The target is a bacterial multi-ubiquitin domain-containing protein.

Target sequence: MIIHEILIIDIEVYVKENREIPRGHHYLIMVDRQKYKVEQECLTGREILKLAGKNPPERFQLNQRFKGGKVVKVNYDQEVSFVEPGVEKFMTIPLDQTEGGK

Starting nanobody, numbered sequentially along the chain: EVQLVESGGGVVQPGRSLRLSCAASGFSVSSFSMHWVRQAPGKGLEWIGNIRVRGTLYYNPSLKSLVTISRDDSTNTLYLQMNSLRAEDTAIYYCARGIAVQPPGGPERFIFLSWGKGTLVTVSS

Structure prediction before any mutation:
């Protein structure tokens, strides 16, 4: 019997443990305090915001945090690889400058 | 910029076959879940099926025997083959780029990132 098995790779765990991230699997990425399973090895900042329910994405800024604590902004059209070393998690910041926005 | 352009629609007689195309640009069709969805006049969206990143195919069970989805990575094109067409298959057919997303312990769902403008298929004698 041939068994095809797709692993779920928790990116934050692998990065913290200094493990090389294997390709061809599903990936668990953290945005704010929620983990999301995705099939892609990379997504743009806009796509990450959309999957995390940050709609419209242009009302939010996406940041990524690397192992060691460095935090950088992710541009909306910037591709982010989940299989490249260092990225632990993502954080979103609302850009609304006025309460209620009506 | 991401674009999806459906083509191949038109008027066909019942019982005939039709192949629709979706030309994609701005991304690779092999890097996303690619979907066909249709909307009959006066009705809601009906999911037809998808091809996942690894090539696995999933279909709406009520349509599975009538449709085949494929993609050609070298031309970055998604296809829908429809056979034995009926009047109720009259619809606007859309292709869509999506992400399968699942939080731990929850059901899988799709986030549709981009849609084509659709191609009209009319099945009429």
């Amino acid at each position: 019997m041939i068994i095809h098995e797709i692993l779920i790779i928790d990116i934050e765990v692998y990065v913290k443990e200094n493990r090389e991230i294997p390709r061809g699997h599903h990936y668990l990425i953290m945005v704010d305090r929620q983990k999301y399973k995705v099939e892609q090895e990379c997504l743009t900042g806009r796509e990450i915001l959309k999957l995390a329910g940050k709609n419209p994405p242009e009302r939010f800024q996406l940041n990524q945090r690397f192992k060691g604590g460095k935090v950088v902004k992710v541009n909306y059209d910037q591709e982010v690889s989940f299989v490249e070393p260092g990225v632990e998690k993502f954080m979103t910041i609302p850009l609304d400058q006025t309460e209620g926005g009506k | 910029e991401v674009q999806l352009v459906e083509s191949g629609g038109g008027v066909v007689q019942p019982g005939r076959s039709l192949r629709l195309s979706c030309a994609a640009s701005g991304f690779s069709v092999s890097s996303f879940s690619m979907h066909w969805v249709r909307q009959a006049p006066g009705k809601g969206l009906e999911w037809i099926g998808n091809i996942r990143v690894r090539g696995t195919l999933y279909y709406n069970p009520s349509l599975k025997s009538l449709v085949t989805i494929s993609r050609d990575d070298s031309t970055n094109t998604l296809y829908l083959q429809m056979n034995s067409l009926r009047a109720e298959d009259t619809a606007i057919y859309y292709c869509a780029r999506g992400i399968a997303v699942q939080p731990p312990g929850g059901p899988e769902r799709f986030i549709f990132l981009s849609w084509g403008k659709g191609t009209l298929v009319t099945v009429s004698s």

All structures and binding effects described here were predicted, not measured.

## Design 1: F32W and I99L

Together, F32W in CDR1 and I99L in CDR3 were predicted to destabilize the complex severely. In the starting nanobody, F32 lay against target L43 and E47, and I99 also leaned on L43. The variant could not be placed reliably on the target. A larger ring or a differently branched chain may have fitted poorly around L43, but their effects could not be separated. The starting design remained the incumbent.

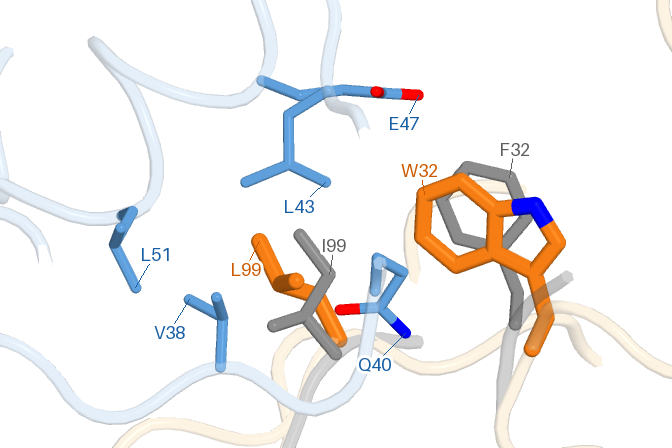
F32W and I99L near target V38, Q40, L43, E47 and L51, with old side chains in gray, new ones in orange and target residues in blue. Each close-up shows one of several predicted models, with close polar atoms joined by dashes; only those that persist from model to model count as bonds in the text.

## Design 2: I99H

I99H alone was predicted to destabilize the complex greatly. Isoleucine had offered target L43 a nonpolar surface, and with histidine no dependable binding mode emerged. The flat, polar imidazole was probably a poor partner for leucine.

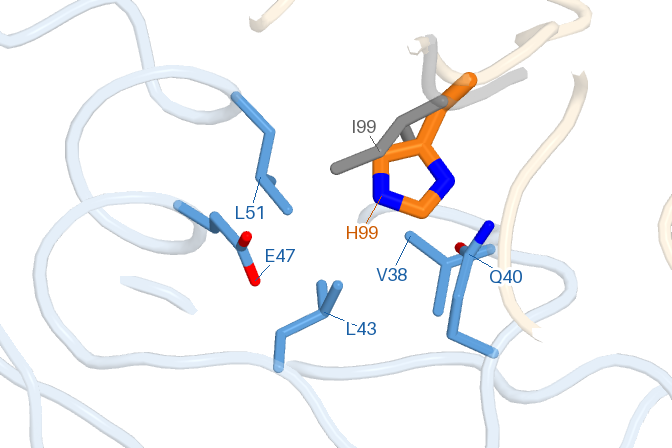
I99H laid onto the earlier design's pose, beside target V38, Q40, L43, E47 and L51.

## Design 3: L113Q

The CDR3 replacement L113Q brought a large predicted destabilization. L113 had rested against target E47 and K50, with a hydrogen bond from its backbone to K50, whereas the variant had no settled position. Glutamine could in principle make the same backbone bond, so the likelier loss was leucine's packing along the aliphatic stems of those charged residues.

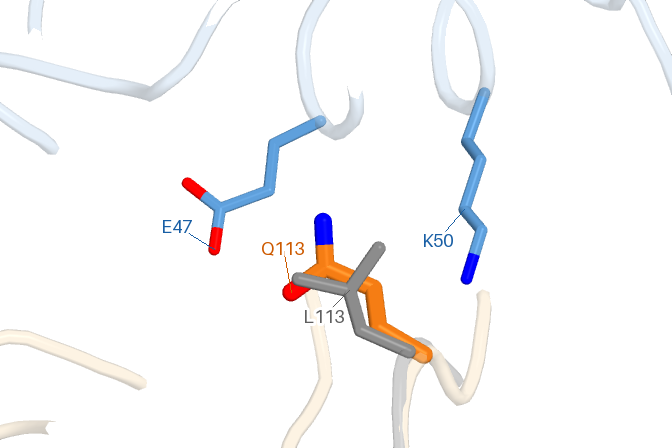
L113Q overlaid on the earlier design's pose, with target E47 and K50.

## Design 4: S31K and Y58N

Combining S31K in CDR1 with Y58N in CDR2 was predicted to stabilize the complex, and this design became the incumbent. K31 kept the backbone hydrogen bond that serine had made to target Q40, and neither residue at binder position 58 touched the target steadily. Elsewhere, binder I99 gained packing against target L51. The local contacts did not explain the improvement, and neither replacement could be credited alone.

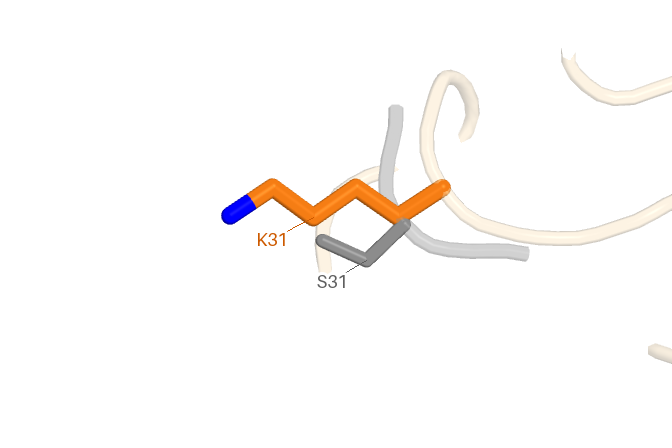
S31K, with no target residue close enough to be drawn.

## Design 5: I111M

I111M, in CDR3, was predicted to destabilize the complex markedly. Isoleucine had contacted target L51, and methionine reached K50 as well. Binder R54 gained packing against target G24, while binder P104 lost its contact with target L28. The wider reach did not help, perhaps because flexible methionine supported the loop less well than β-branched isoleucine.

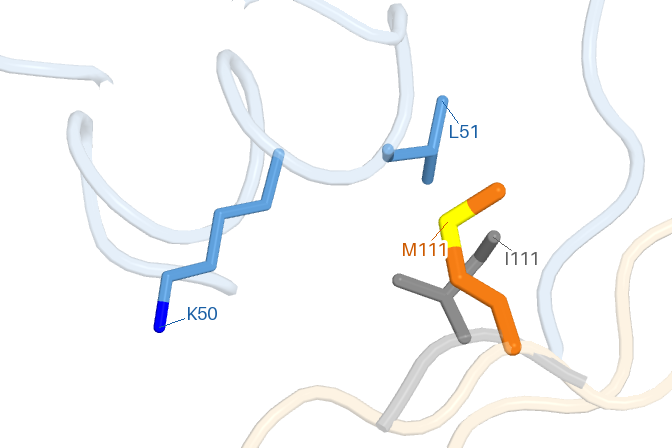
I111M beside target K50 and L51.

## Design 6: R52L and R97N

With R52L in CDR2 and R97N in CDR3, the complex was predicted to be far less stable. Binder R52 had formed a salt bridge with target E39, as had binder R97 with target E47. Neutral side chains could not preserve that pairing, and the variant found no convincing orientation. Lost charge complementarity was a plausible cause, though the share of each position was unknown.

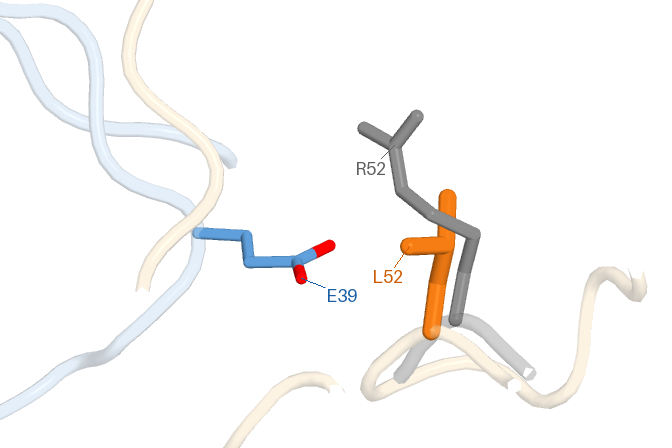
R52L beside target E39.

## Design 7: R52A and P103A

Pairing R52A with P103A in CDR3 was predicted to destabilize the complex strongly. A52 gave up the salt bridge to target E39 and made no lasting contact in its place. A103, like proline, only grazed target Q34 and K35. The contacts pointed toward position 52, although removing a proline could also have loosened CDR3.

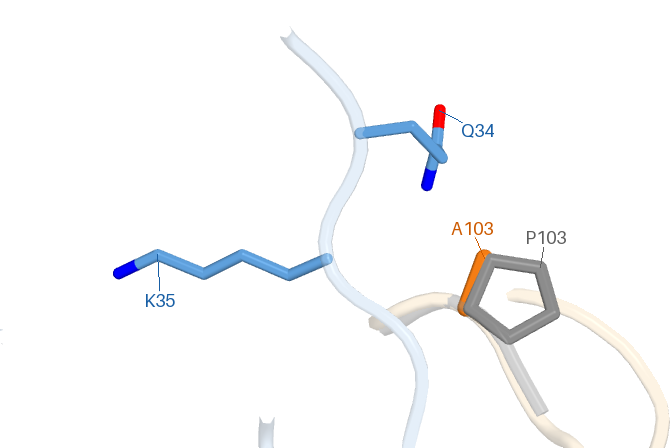
P103A beside target Q34 and K35.

## Design 8: A100K

For A100K in CDR3, the prediction was a large destabilization. Lysine lay against target E39 as alanine had, without forming a salt bridge. Binder E108 gained a salt bridge to target K37, and binder P104 lost its packing against target L28. A nearby opposite charge was evidently not enough, possibly because the long side chain was hard to accommodate here.

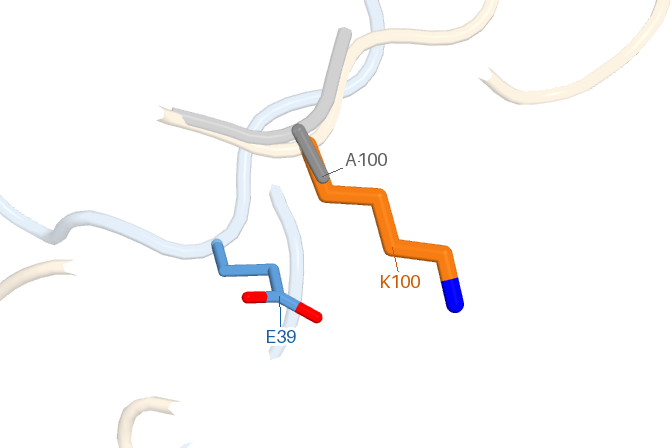
A100K beside target E39.

## Design 9: P103L

P103L was predicted to stabilize the complex, and it joined K31 and N58 in the incumbent. Where proline had only brushed target Q34 and K35, leucine packed against Q34 and Y36. Alternate side chains on a strand point the same way, so these residues probably offered a shared surface for leucine to cover. That seemed to outweigh the loss of contact between binder P104 and target L28.

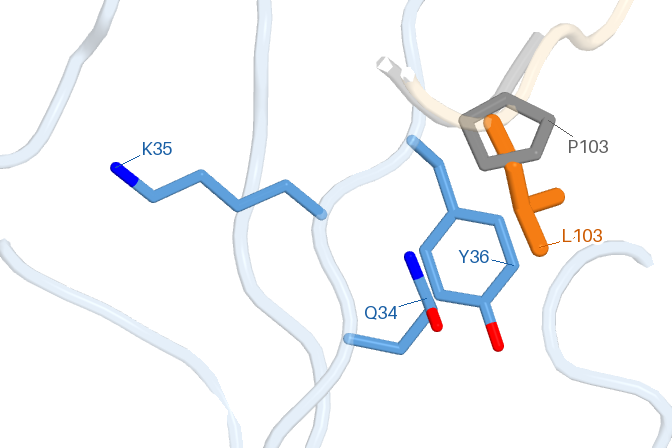
P103L beside target Q34, K35 and Y36.

## Design 10: L103T

At the same position, L103T was predicted to destabilize the complex severely. Leucine's packing against target Q34 and Y36 gave way to an interface that could not be modelled with confidence. Lost packing was probably only part of the reason, since proline had allowed a defined complex with little contact. Threonine's polar, β-branched side chain may also have disfavored the loop's conformation.

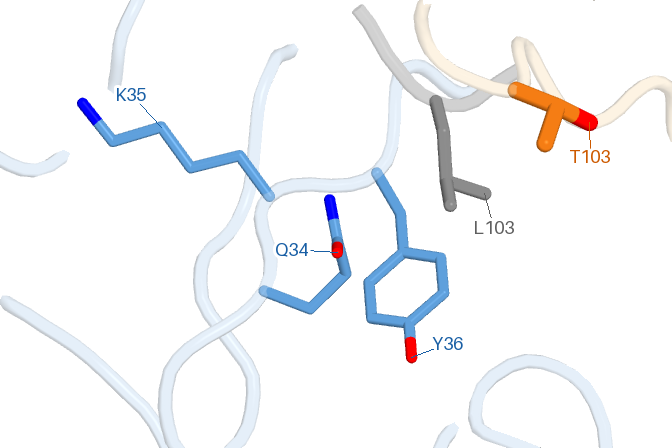
L103T laid onto the earlier design's pose, with target Q34, K35 and Y36.

## Design 11: L103W

L103W was predicted to destabilize the complex, though less drastically than threonine. Tryptophan kept the contact with target Q34 but lost the one with Y36. The site seemed to reward shape over sheer nonpolar bulk, with the rigid indole unable to settle where leucine had.

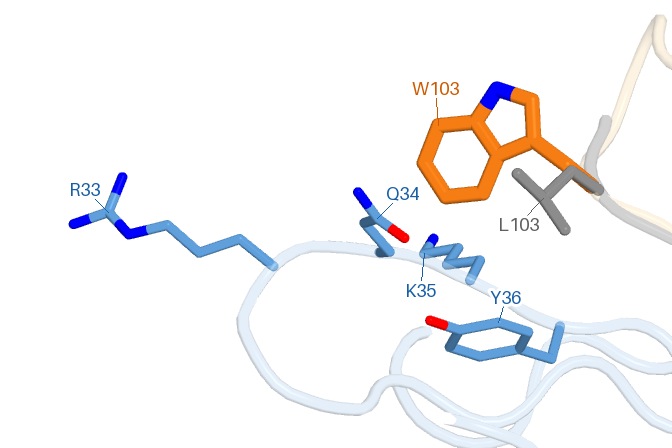
L103W beside target R33, Q34, K35 and Y36.

## Design 12: G98L

G98L in CDR3 led to a steep fall in predicted stability. Glycine had made only glancing contact with target Q40, yet the leucine variant had no reliable placement. Sitting between binder R97 and I99, which both engaged the target, glycine may have been needed for its small size or its backbone freedom.

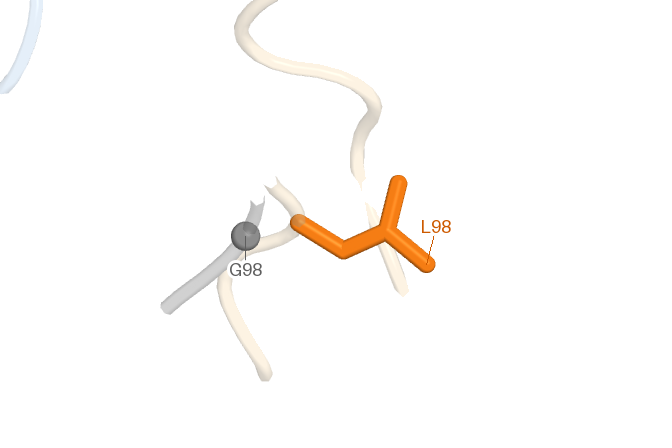
G98L overlaid on the earlier design's pose, with no target residue near enough to be drawn.

## Design 13: I99H and L103P

I99H together with the reversion L103P was predicted to destabilize the complex greatly. In the incumbent, I99 nestled among target Q40, L43 and L51, while L103 covered target Q34 and Y36. No trustworthy arrangement remained after the change. This echoed I99H alone and suggested that histidine was again a liability, though the reversion could have contributed.

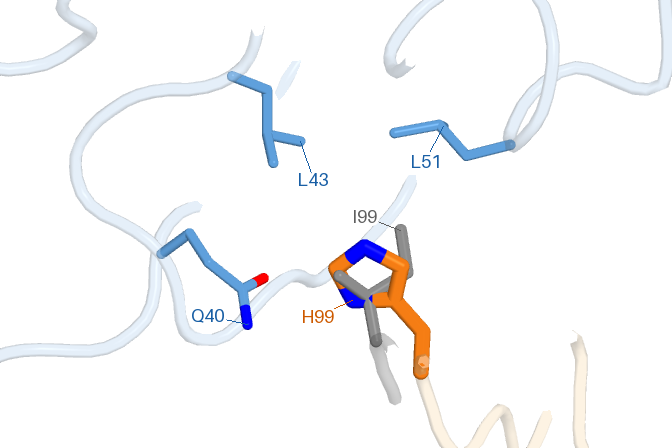
I99H laid onto the earlier design's pose, with target Q40, L43 and L51.

## Design 14: R52Y

R52Y was predicted to stabilize the complex and was carried forward into the incumbent. Tyrosine traded the salt bridge with target E39 for packing against the same residue. Binder V53 gained a backbone hydrogen bond to E39, and the like-charge approach between binder E108 and E39 disappeared. Binder I99 exchanged target L51 for V38, binder V101 picked up L51, and binder L113 lost its backbone hydrogen bond to target K50.

An exposed salt bridge often contributes little net stability, because water solvates the separated charges well. Here the ring's packing and the adjustments around it apparently counted for more.

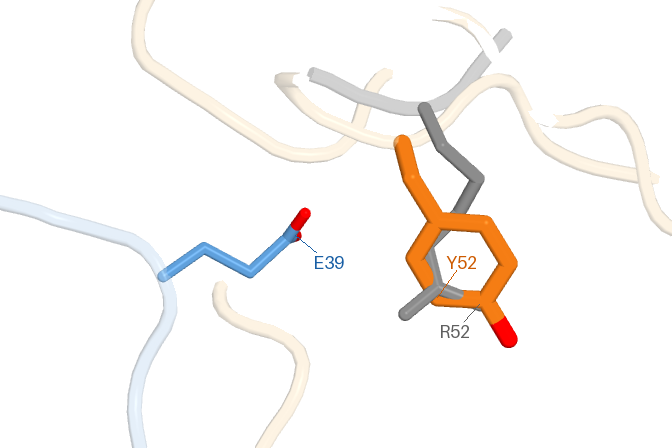
R52Y beside target E39.

## Design 15: K31S and R97N

The reversion K31S, combined with R97N, was predicted to destabilize the complex. S31 retained the backbone hydrogen bond to target Q40, but N97 lost the salt bridge to target E47 and had no steady partner. Binder F32, V101 and L113 also lost their packing against target L43, L51 and K50, respectively. R97 may have anchored this side of the interface, although its effect was not isolated.

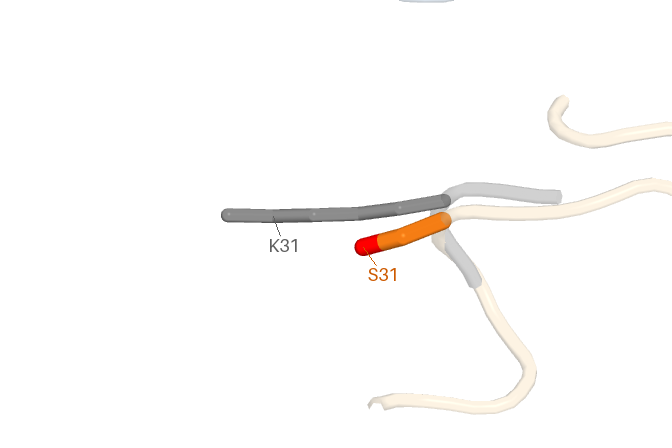
K31S, with no target residue close enough to be shown.

## Design 16: K31S and Y52R

Restoring starting residues through K31S and Y52R was predicted to destabilize the complex substantially. R52 recovered its salt bridge with target E39, but S31 now scarcely reached target Q40, and binder I99 lost contact with target V38. The result agreed with the preference for tyrosine at position 52. Its size hinted that K31 mattered too, without establishing it.

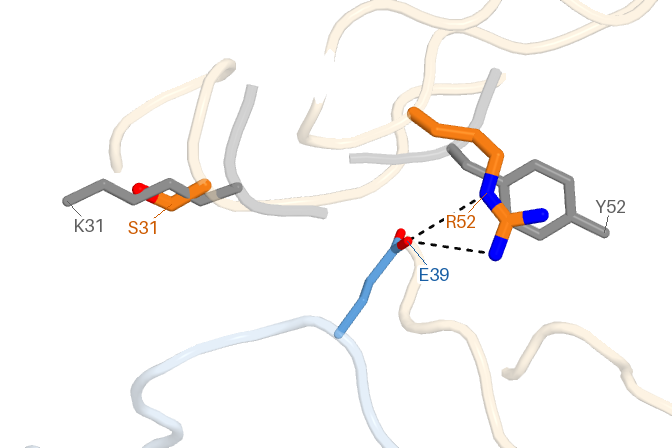
Y52R and K31S, shown with target E39.

## Design 17: R54Y and A100D

R54Y in CDR2 and A100D in CDR3 produced a large predicted destabilization. R54 had hydrogen-bonded to the backbone of target G24, and A100 had lightly touched target K37, V38 and E39. The variant's position on the target was left uncertain. Tyrosine may have failed to replace arginine's bond, or aspartate may have been crowded or repelled near E39.

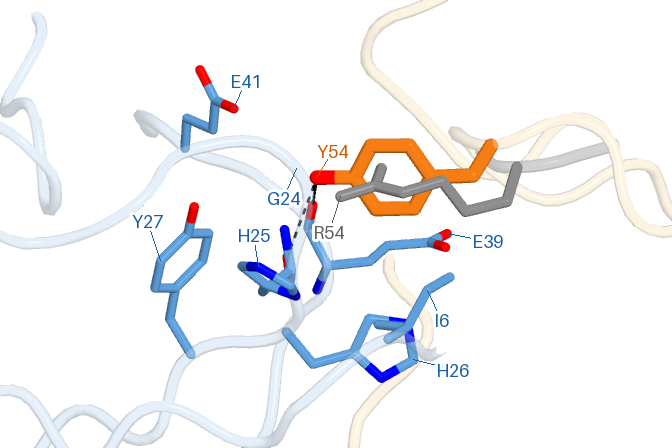
R54Y among target I6, G24, H25, H26, Y27, E39 and E41.

## Design 18: L103P

On its own, L103P was predicted to destabilize the complex, so the incumbent kept leucine. Proline gave up the packing against target Q34 and Y36 and merely skimmed K35. Binder I99 and V101 also lost contact with target V38 and L51, respectively. Leucine's advantage thus held with Y52 present, and it may have extended to seating the rest of CDR3.

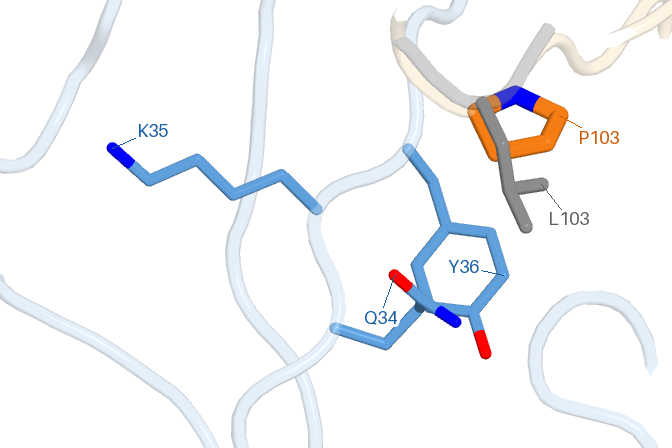
L103P beside target Q34, K35 and Y36.

## What the predictions favored

The best design overall was design 14, carrying S31K, R52Y, Y58N and P103L. It was predicted to form a far more stable complex than the starting nanobody, with a confidently modelled interface.

Final sequence: EVQLVESGGGVVQPGRSLRLSCAASGFSVSKFSMHWVRQAPGKGLEWIGNIYVRGTLNYNPSLKSLVTISRDDSTNTLYLQMNSLRAEDTAIYYCARGIAVQLPGGPERFIFLSWGKGTLVTVSS

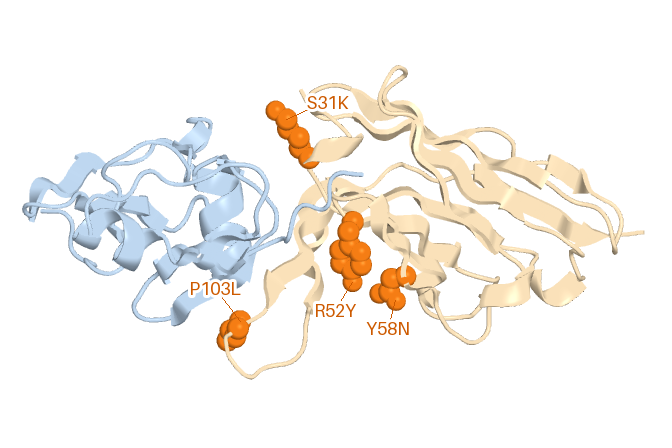
The whole final complex, with the target in pale blue, the binder in pale orange and side chains that differ from the start as orange spheres.

CDR3 carried most of the modelled interface. Along the target strand from Q34 to V38, binder Q102 paired backbone to backbone with K37, while binder V101 met Y36 and binder P104 met K35; these binder positions were never varied. The predictions favored leucine at binder position 103, against target Q34 and Y36, and isoleucine at 99, against target V38, Q40 and L43. At the target helix bearing E47 and K50, they favored keeping the binder's nonpolar I111 and L113 and, on the evidence of paired replacements only, its aromatic F32 and positively charged R97.

Near target E39, the predictions preferred tyrosine packing to an arginine salt bridge at binder position 52. Binder V53 and K31 supplied backbone hydrogen bonds to target E39 and Q40, and binder R54 reached the backbone of target G24. The binder's K31 and N58 were introduced together, so their separate value remained open.

In the binder, the predictions argued against histidine at 99, glutamine at 113, methionine at 111, larger side chains at G98 or A100, and proline, threonine or tryptophan at 103. Overall they favored well-fitted, medium-sized aliphatic side chains at the packing positions of CDR3, with the small residues between them left small.